Reshaping a nanobody against an exonuclease subunit

The starting design is a 126-residue nanobody that lays its long CDR3 loop across the helices of its target, the exodeoxyribonuclease 7 small subunit from unclassified Planctomycetota. Every structure and effect described here comes from a prediction model and may not reflect real binding.

Target: MADNNISSLSFEQAIKKLTDIVGKIENGQISLEQSLAQYEQGMELIKHCRAILQKAEKKIEEISKEKEK

Starting nanobody: QVQLVESGGGLVQAGDSLRLSCAASGRTFYNDATGWFRQALGKEREFVAVILLSDGSTYYTDSVKGRFTISRDNAKNTVYLQMNSLKPEDTAVYYCARARLYIPLFVGNEDFWDYWGQGTQVTVSS

Predicted starting complex, target first:
Amino acid sequence: MADNNISSLSFEQAIKKLTDIVGKIENGQISLEQSLAQYEQGMELIKHCRAILQKAEKKIEEISKEKEK
Amino acid sequence: QVQLVESGGGLVQAGDSLRLSCAASGRTFYNDATGWFRQALGKEREFVAVILLSDGSTYYTDSVKGRFTISRDNAKNTVYLQMNSLKPEDTAVYYCARARLYIPLFVGNEDFWDYWGQGTQVTVSS
Repeated sequence: MADNNISSLSFEQAIKKLTDIVGKIENGQISLEQSLAQYEQGMELIKHCRAILQKAEKKIEEISKEKEK
Repeated sequence: QVQLVESGGGLVQAGDSLRLSCAASGRTFYNDATGWFRQALGKEREFVAVILLSDGSTYYTDSVKGRFTISRDNAKNTVYLQMNSLKPEDTAVYYCARARLYIPLFVGNEDFWDYWGQGTQVTVSS
């Protein structure tokens, strides 16, 4: 499904999808099966967001080292 | 990388209090949350409490609400769990954990958490 392309999402796109998922699950607008699938997708989006944040920190550290020379 | 070290566990009597500490080394991001989990013998590890390090927002599992208080000292990079009115069913290994992104719906899922301590034993005798 489109979910297998989570790795290409920007941080903002992933957060927006996460917000939508949380809303769907908390409001009870979908079936149990759909809620479980949405929850699993949410966890994949969270992992993606955290990878983006970790990569950004490494980039900032690299820039700081270059400026110190 | 973040390293987390729990301390403050021990053997106490029912009704006693203990304060656990979770000392962190490494970088803390403004979106970081610290949580406590516990694992009793033969059971799955369960969520206890979480604090968002930036603003101090907290959330507790129902079984500890009113008895446990999570707090933070950002200057020391340490989070505390004050455990009052301890019961034998609170006996467990207590773990602290750190997450880079705080989303309350997911805090009960162990995979939500990026870093874990090695745990401290709390034993409450009747």

Numbering runs sequentially along each chain, with no antibody scheme. In CDR3, L101, I103, L105, F106 and F112 cover a mostly hydrophobic target surface that includes I15, L18, V22, M43 and I46. The binder's N109 hydrogen bonds to target Y39, its D114 forms a salt bridge with target R50, and F29 in CDR1 rests on target E57. Each round makes substitutions in the best design so far, the parent.

In round 1, N109Y is predicted to yield a looser binder. The asparagine donates or accepts a hydrogen bond at target Y39 and touches M43, while the tyrosine only leans on Y39. Binder contacts with target R50 also rearrange. A small polar group probably suits this spot better than a ring, and N109 stays.

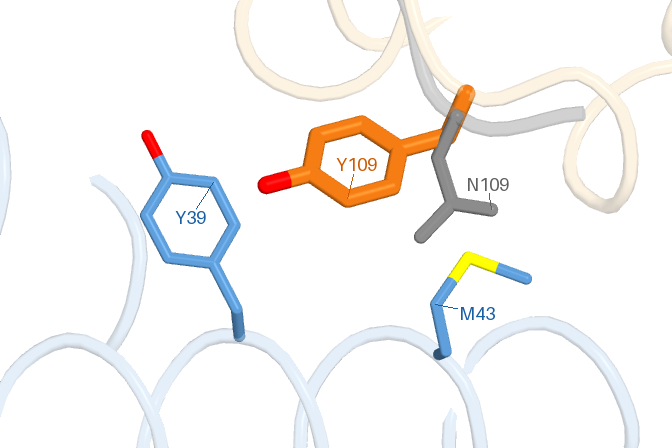
N109Y beside target Y39 and M43, with the old side chain in gray, the new one in orange and target residues in blue. Dashes in these pictures mark polar contacts in a single prediction; some don't hold up in repeat predictions, and the text doesn't count them.

Applied to the parent in round 2, L101I is expected to favor binding. Leucine touches target I15 and C49, whereas isoleucine touches C49 and L53. The two are equally large and similarly greasy, so the gain presumably comes from shape, with the branch nearer the backbone. L101I is carried forward.

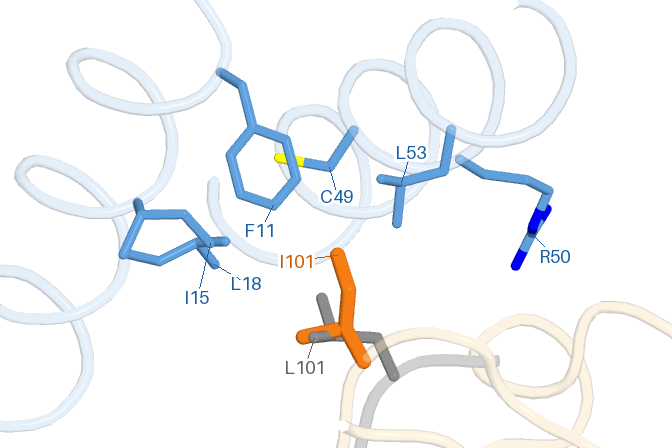
L101I among target F11, I15, L18, C49, R50 and L53.

For R100F, in round 3, the predicted binding outlook is positive. Arginine lies on target L53 and forms a salt bridge with E57. Phenylalanine gives up that bridge but reaches target F11, I46 and C49 as well as L53, displacing the binder's I101 from C49 and L53. Burying a ring in this hydrophobic patch appears to be worth more than the charge pair. R100F joins the parent.

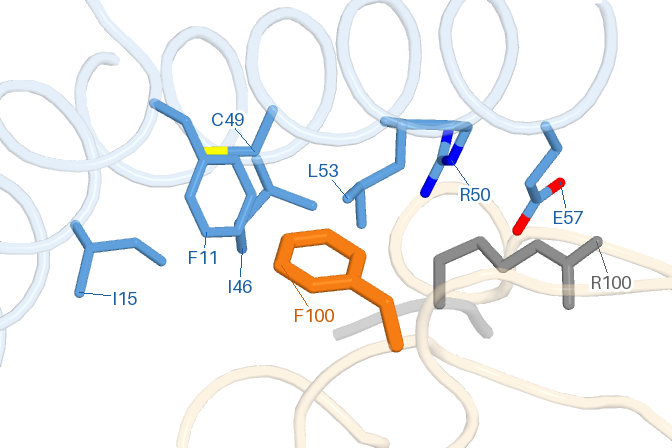
R100F with target F11, I15, I46, C49, R50, L53 and E57.

Round 4 brings R27Y+T34V+L52N+F106Y, predicted to yield a tighter binder. Y27 settles against target E57, which the arginine only grazed. Y106 keeps the ring's contacts with target Y39, G42, M43 and I46, loses L18, and adds a hydrogen bond to the Y39 backbone. Binder positions 34 and 52 make no lasting target contact before or after. No single substitution can take the credit, and all four are kept.

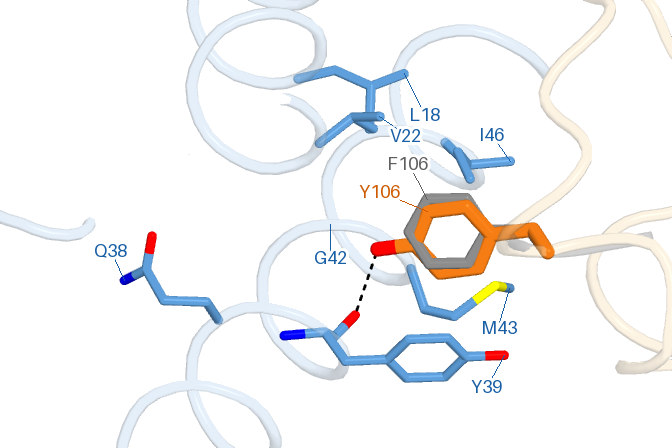
F106Y with target L18, V22, Q38, Y39, G42, M43 and I46.

In round 5, Y27V+Y30P+F100P+I103L is expected to disfavor binding strongly. The model cannot place this variant reliably, so there are no new contacts to read. It removes the binder's rings from target E57, from F11 and I15, and from the patch around C49, and its prolines could also distort the loops. The parent stands.

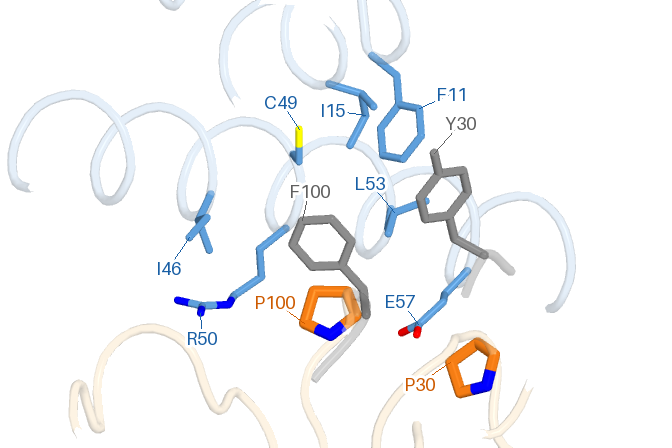
F100P and Y30P laid onto the parent's pose, near target F11, I15, I46, C49, R50, L53 and E57.

The computed outlook for D114F, in round 6, is negative. Phenylalanine still lies against target R50 and also reaches L53, but it cannot replace the aspartate's salt bridge to R50. Here the charge pair seems more useful than extra hydrophobic contact, and D114 remains.

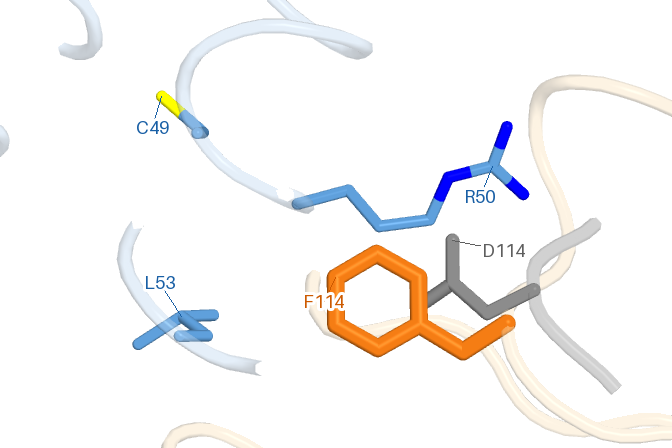
D114F beside target C49, R50 and L53.

Round 7 tries Y27W+F29V+F100S+F112Y, predicted to yield a looser binder. W27 adds target I60 to its E57 contact, and Y112 behaves much like the phenylalanine it replaces. However, V29 no longer reaches target E57 or I60, and S100 merely brushes L53. The binder's I101 moves onto target I15 and C49, apparently without making up for the missing rings. The set is dropped.

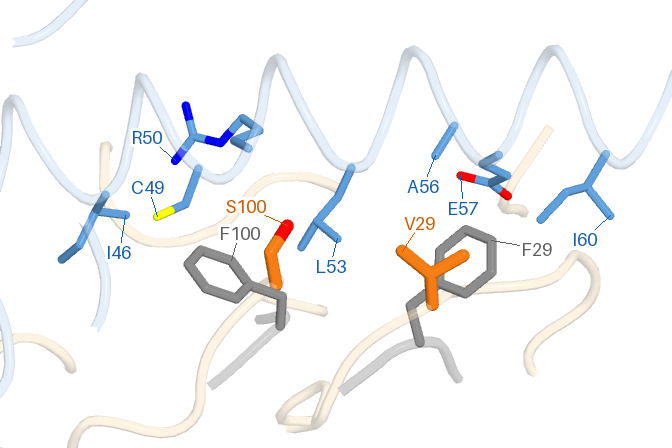
F29V and F100S with target I46, C49, R50, L53, A56, E57 and I60.

Applied in round 8, F29Y+Y30I+F100Y+W113D is expected to disfavor binding sharply, and no dependable pose emerges. In the parent, F29 and F100 sit on largely nonpolar surfaces where an added hydroxyl might lack a partner. W113 hardly meets the target but could support the loop. Any of these might be responsible, and nothing is kept.

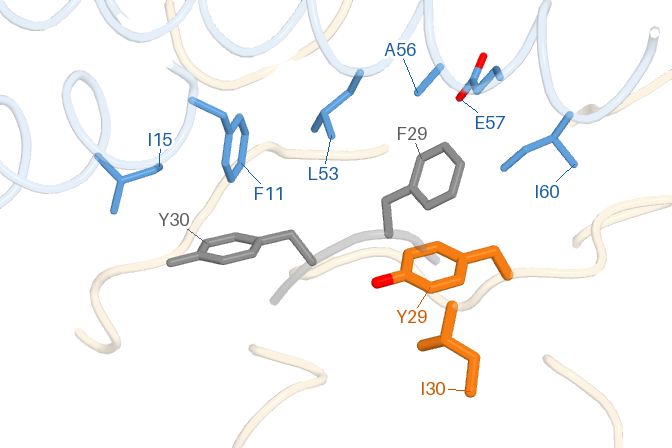
F29Y and Y30I laid onto the parent's pose, near target F11, I15, L53, A56, E57 and I60.

For Y30A, in round 9, the predicted outlook is neutral. Tyrosine rests on target F11 and I15, while alanine has no consistent contact, and the binder's F29 also lets go of target I60. The tyrosine's packing seems to contribute little. With no gain, the parent is unchanged.

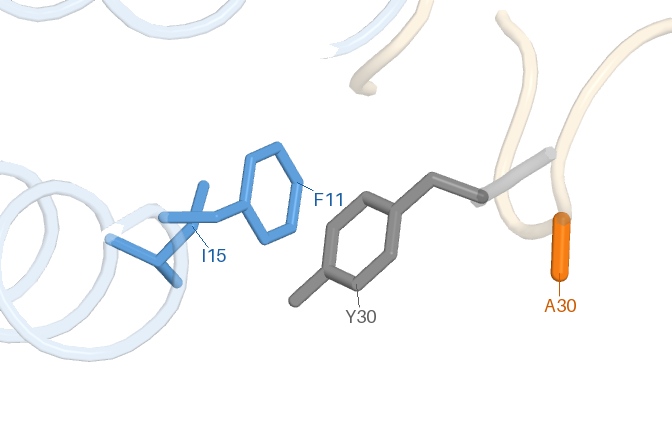
Y30A beside target F11 and I15.

In round 10, N109F is predicted to yield a looser binder. The ring touches target Y39 and M43, but the hydrogen bond to Y39 is gone. Tyrosine made a similar trade in round 1, which strengthens the inference that this position needs its polar link. N109 stays.

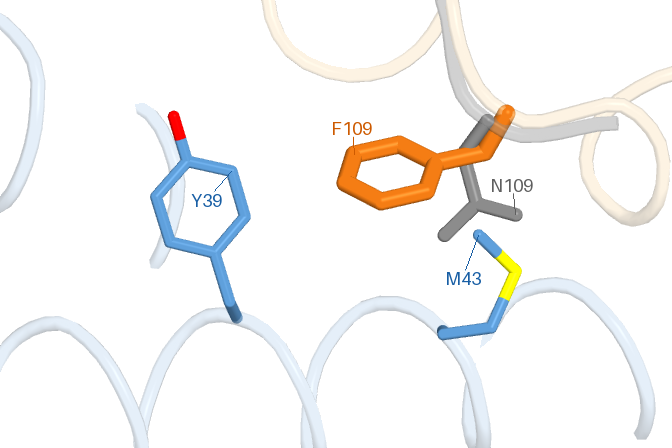
N109F beside target Y39 and M43.

Round 11's Y30F+F100R+I101M+F112T is expected to disfavor binding heavily. F30 keeps the tyrosine's contacts, and M101 gains a hold on target I15 and C49. R100 recovers the salt bridge with target E57 but abandons F11, I46 and C49. T112 touches target M43 and I46 without the backbone hydrogen bond to R50. Undoing round 3 is a likely part of the cost, and the set is discarded.

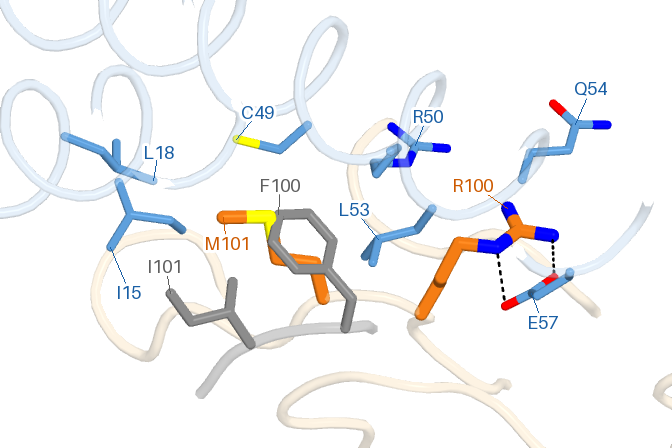
F100R and I101M with target I15, L18, C49, R50, L53, Q54 and E57.

The computed outlook for Y27S+Y30W+N109D+D114V, in round 12, is strongly negative. S27 leaves target E57, and W30 trades I15 for L53. D109 touches target M43 with no hydrogen bond to Y39, V114 cannot form the salt bridge with R50, and the binder's F112 loses its backbone bond to R50 too. Losing these polar links together plausibly explains the drop, so the parent holds.

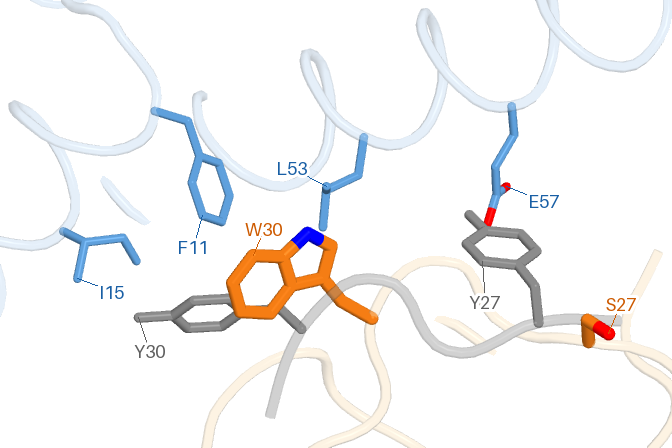
Y30W and Y27S with target F11, I15, L53 and E57.

In round 13, Y106I is predicted to yield a much looser binder, with no trustworthy placement on the target. The tyrosine lies over target G42, among Y39, M43 and I46, and bonds to the Y39 backbone. Glycine leaves a hollow on a helix that a flat ring can fill, and a shorter, branched side chain probably cannot. Y106 is retained.

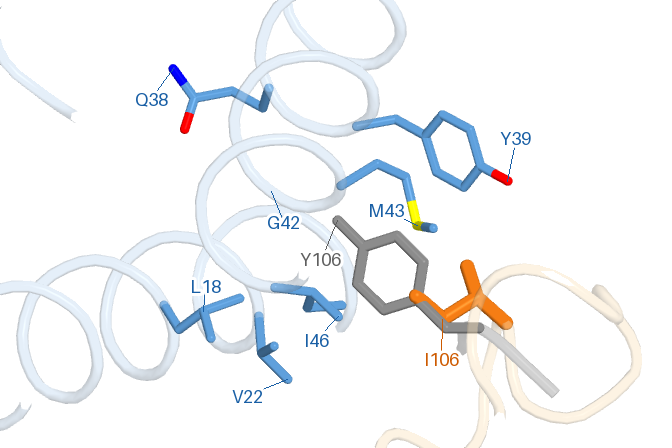
Y106I with target L18, V22, Q38, Y39, G42, M43 and I46.

Applied to the parent in round 14, Y30V is expected to be binding-neutral. The contacts with target F11 and I15 disappear, while the backbones of V30 and F29, along with the binder's T28, hydrogen bond to target E57. CDR1 seems to have another, equally workable way to sit. The parent keeps Y30.

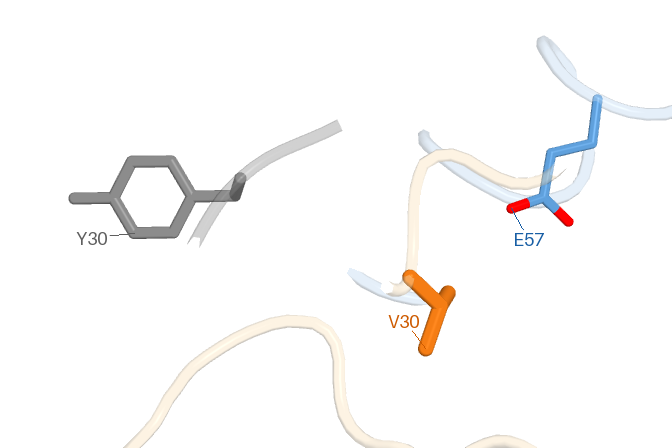
Y30V near target E57, with the old binder laid onto the new pose.

For Y27R+I103L+L105R+Y106G, in round 15, the predicted outlook is very poor, and the pose is too uncertain to interpret. R105 puts a charge where leucine met target V22, I25 and Y39, and G106 removes the ring altogether. Round 13 suggests that losing the ring could be enough by itself. None of these is kept.

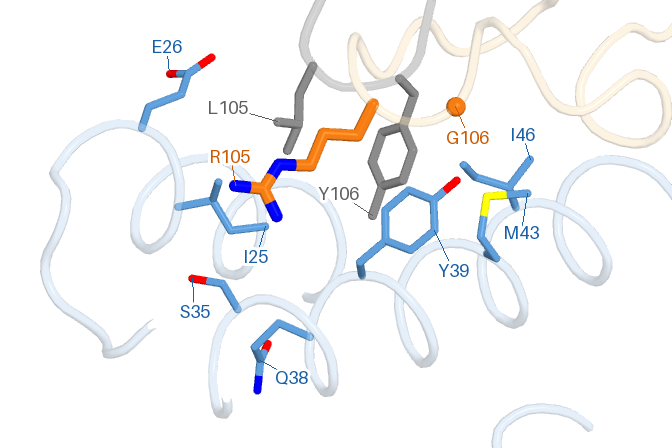
Y106G and L105R with target I25, E26, S35, Q38, Y39, M43 and I46.

In round 16, F112L is predicted to yield a looser binder. Leucine still touches target I46, but the backbone hydrogen bond to R50 is lost, as are the binder's D114 salt bridge and N109 hydrogen bond. The phenylalanine may help hold this stretch of loop where its neighbors can reach their partners, and it stays.

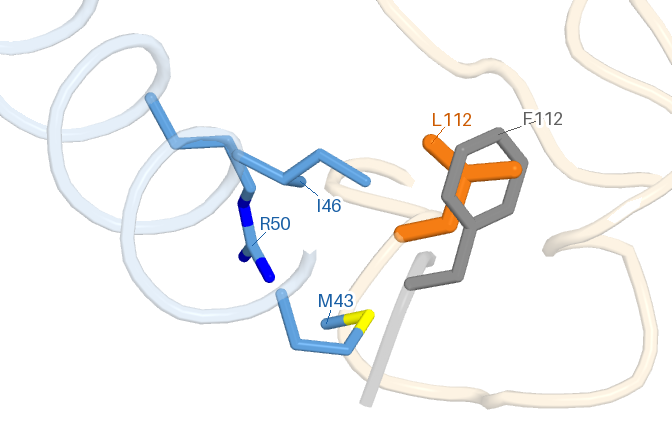
F112L beside target M43, I46 and R50.

Round 17's Y27N+Y30W+F100K+F112Q is expected to disfavor binding. N27 only skims the target, and W30 swings over to L53, A56, E57 and I60. Q112 keeps the backbone bond to target R50 but leaves I46. K100 pairs with target E57 as arginine did, while the binder's I101 takes over F11, I46 and C49. That arrangement seems a poorer substitute for the ring, though the effects cannot be separated. The parent stands.

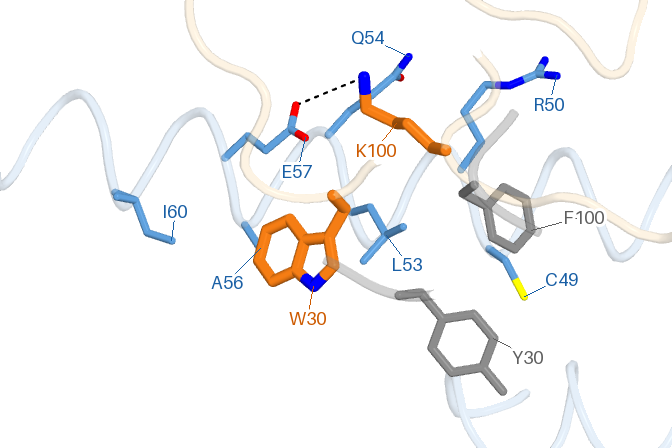
F100K and Y30W with target C49, R50, L53, Q54, A56, E57 and I60.

The computed outlook for I101V, in round 18, is neutral. In this parent the isoleucine only grazes target I15 and L18, and valine makes no persistent contact. With F100 filling the nearby patch, trimming position 101 apparently costs little. I101 stays.

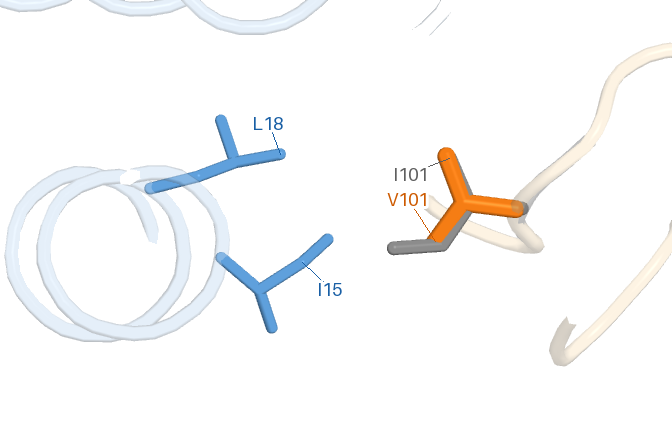
I101V beside target I15 and L18.

The best design overall is the one from round 4, carrying R27Y+T34V+L52N+R100F+L101I+F106Y. It is predicted to bind far better than the start, and its modelled interface is confident.

Final nanobody: QVQLVESGGGLVQAGDSLRLSCAASGYTFYNDAVGWFRQALGKEREFVAVINLSDGSTYYTDSVKGRFTISRDNAKNTVYLQMNSLKPEDTAVYYCARAFIYIPLYVGNEDFWDYWGQGTQVTVSS

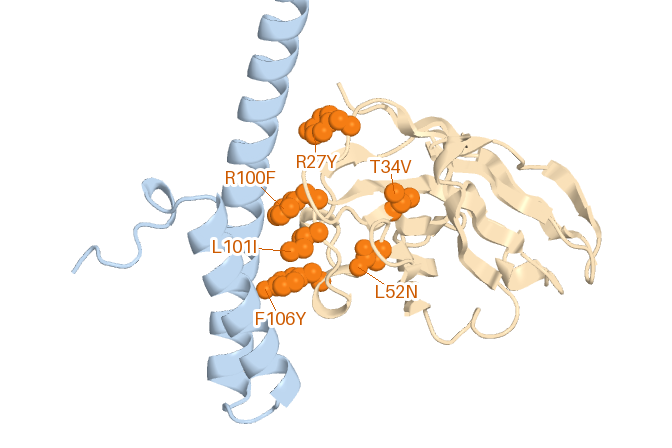
The final complex, with the target in pale blue, the binder in pale orange and the side chains that differ from the start as orange spheres.

For this target, the predictions favor aromatic anchors in CDR3: phenylalanine at binder position 100, against target F11, I46, C49 and L53, and a ring at 106 over target G42, tyrosine in the best design. Between them, binder I103 and L105 cover target L18, V22 and I25, though neither was tested alone. The predictions also favor asparagine at 109 for target Y39, aspartate at 114 for target R50, and phenylalanine at 112 against target I46.

In CDR1, Y27 and F29 lie along the target helix near E57, but their individual worth is unresolved. Binder positions 30 and 101 tolerate smaller side chains. What the predictions discourage is shrinking the anchors, putting a charge at 100, or trading the polar links at 109 and 114 for hydrophobic bulk.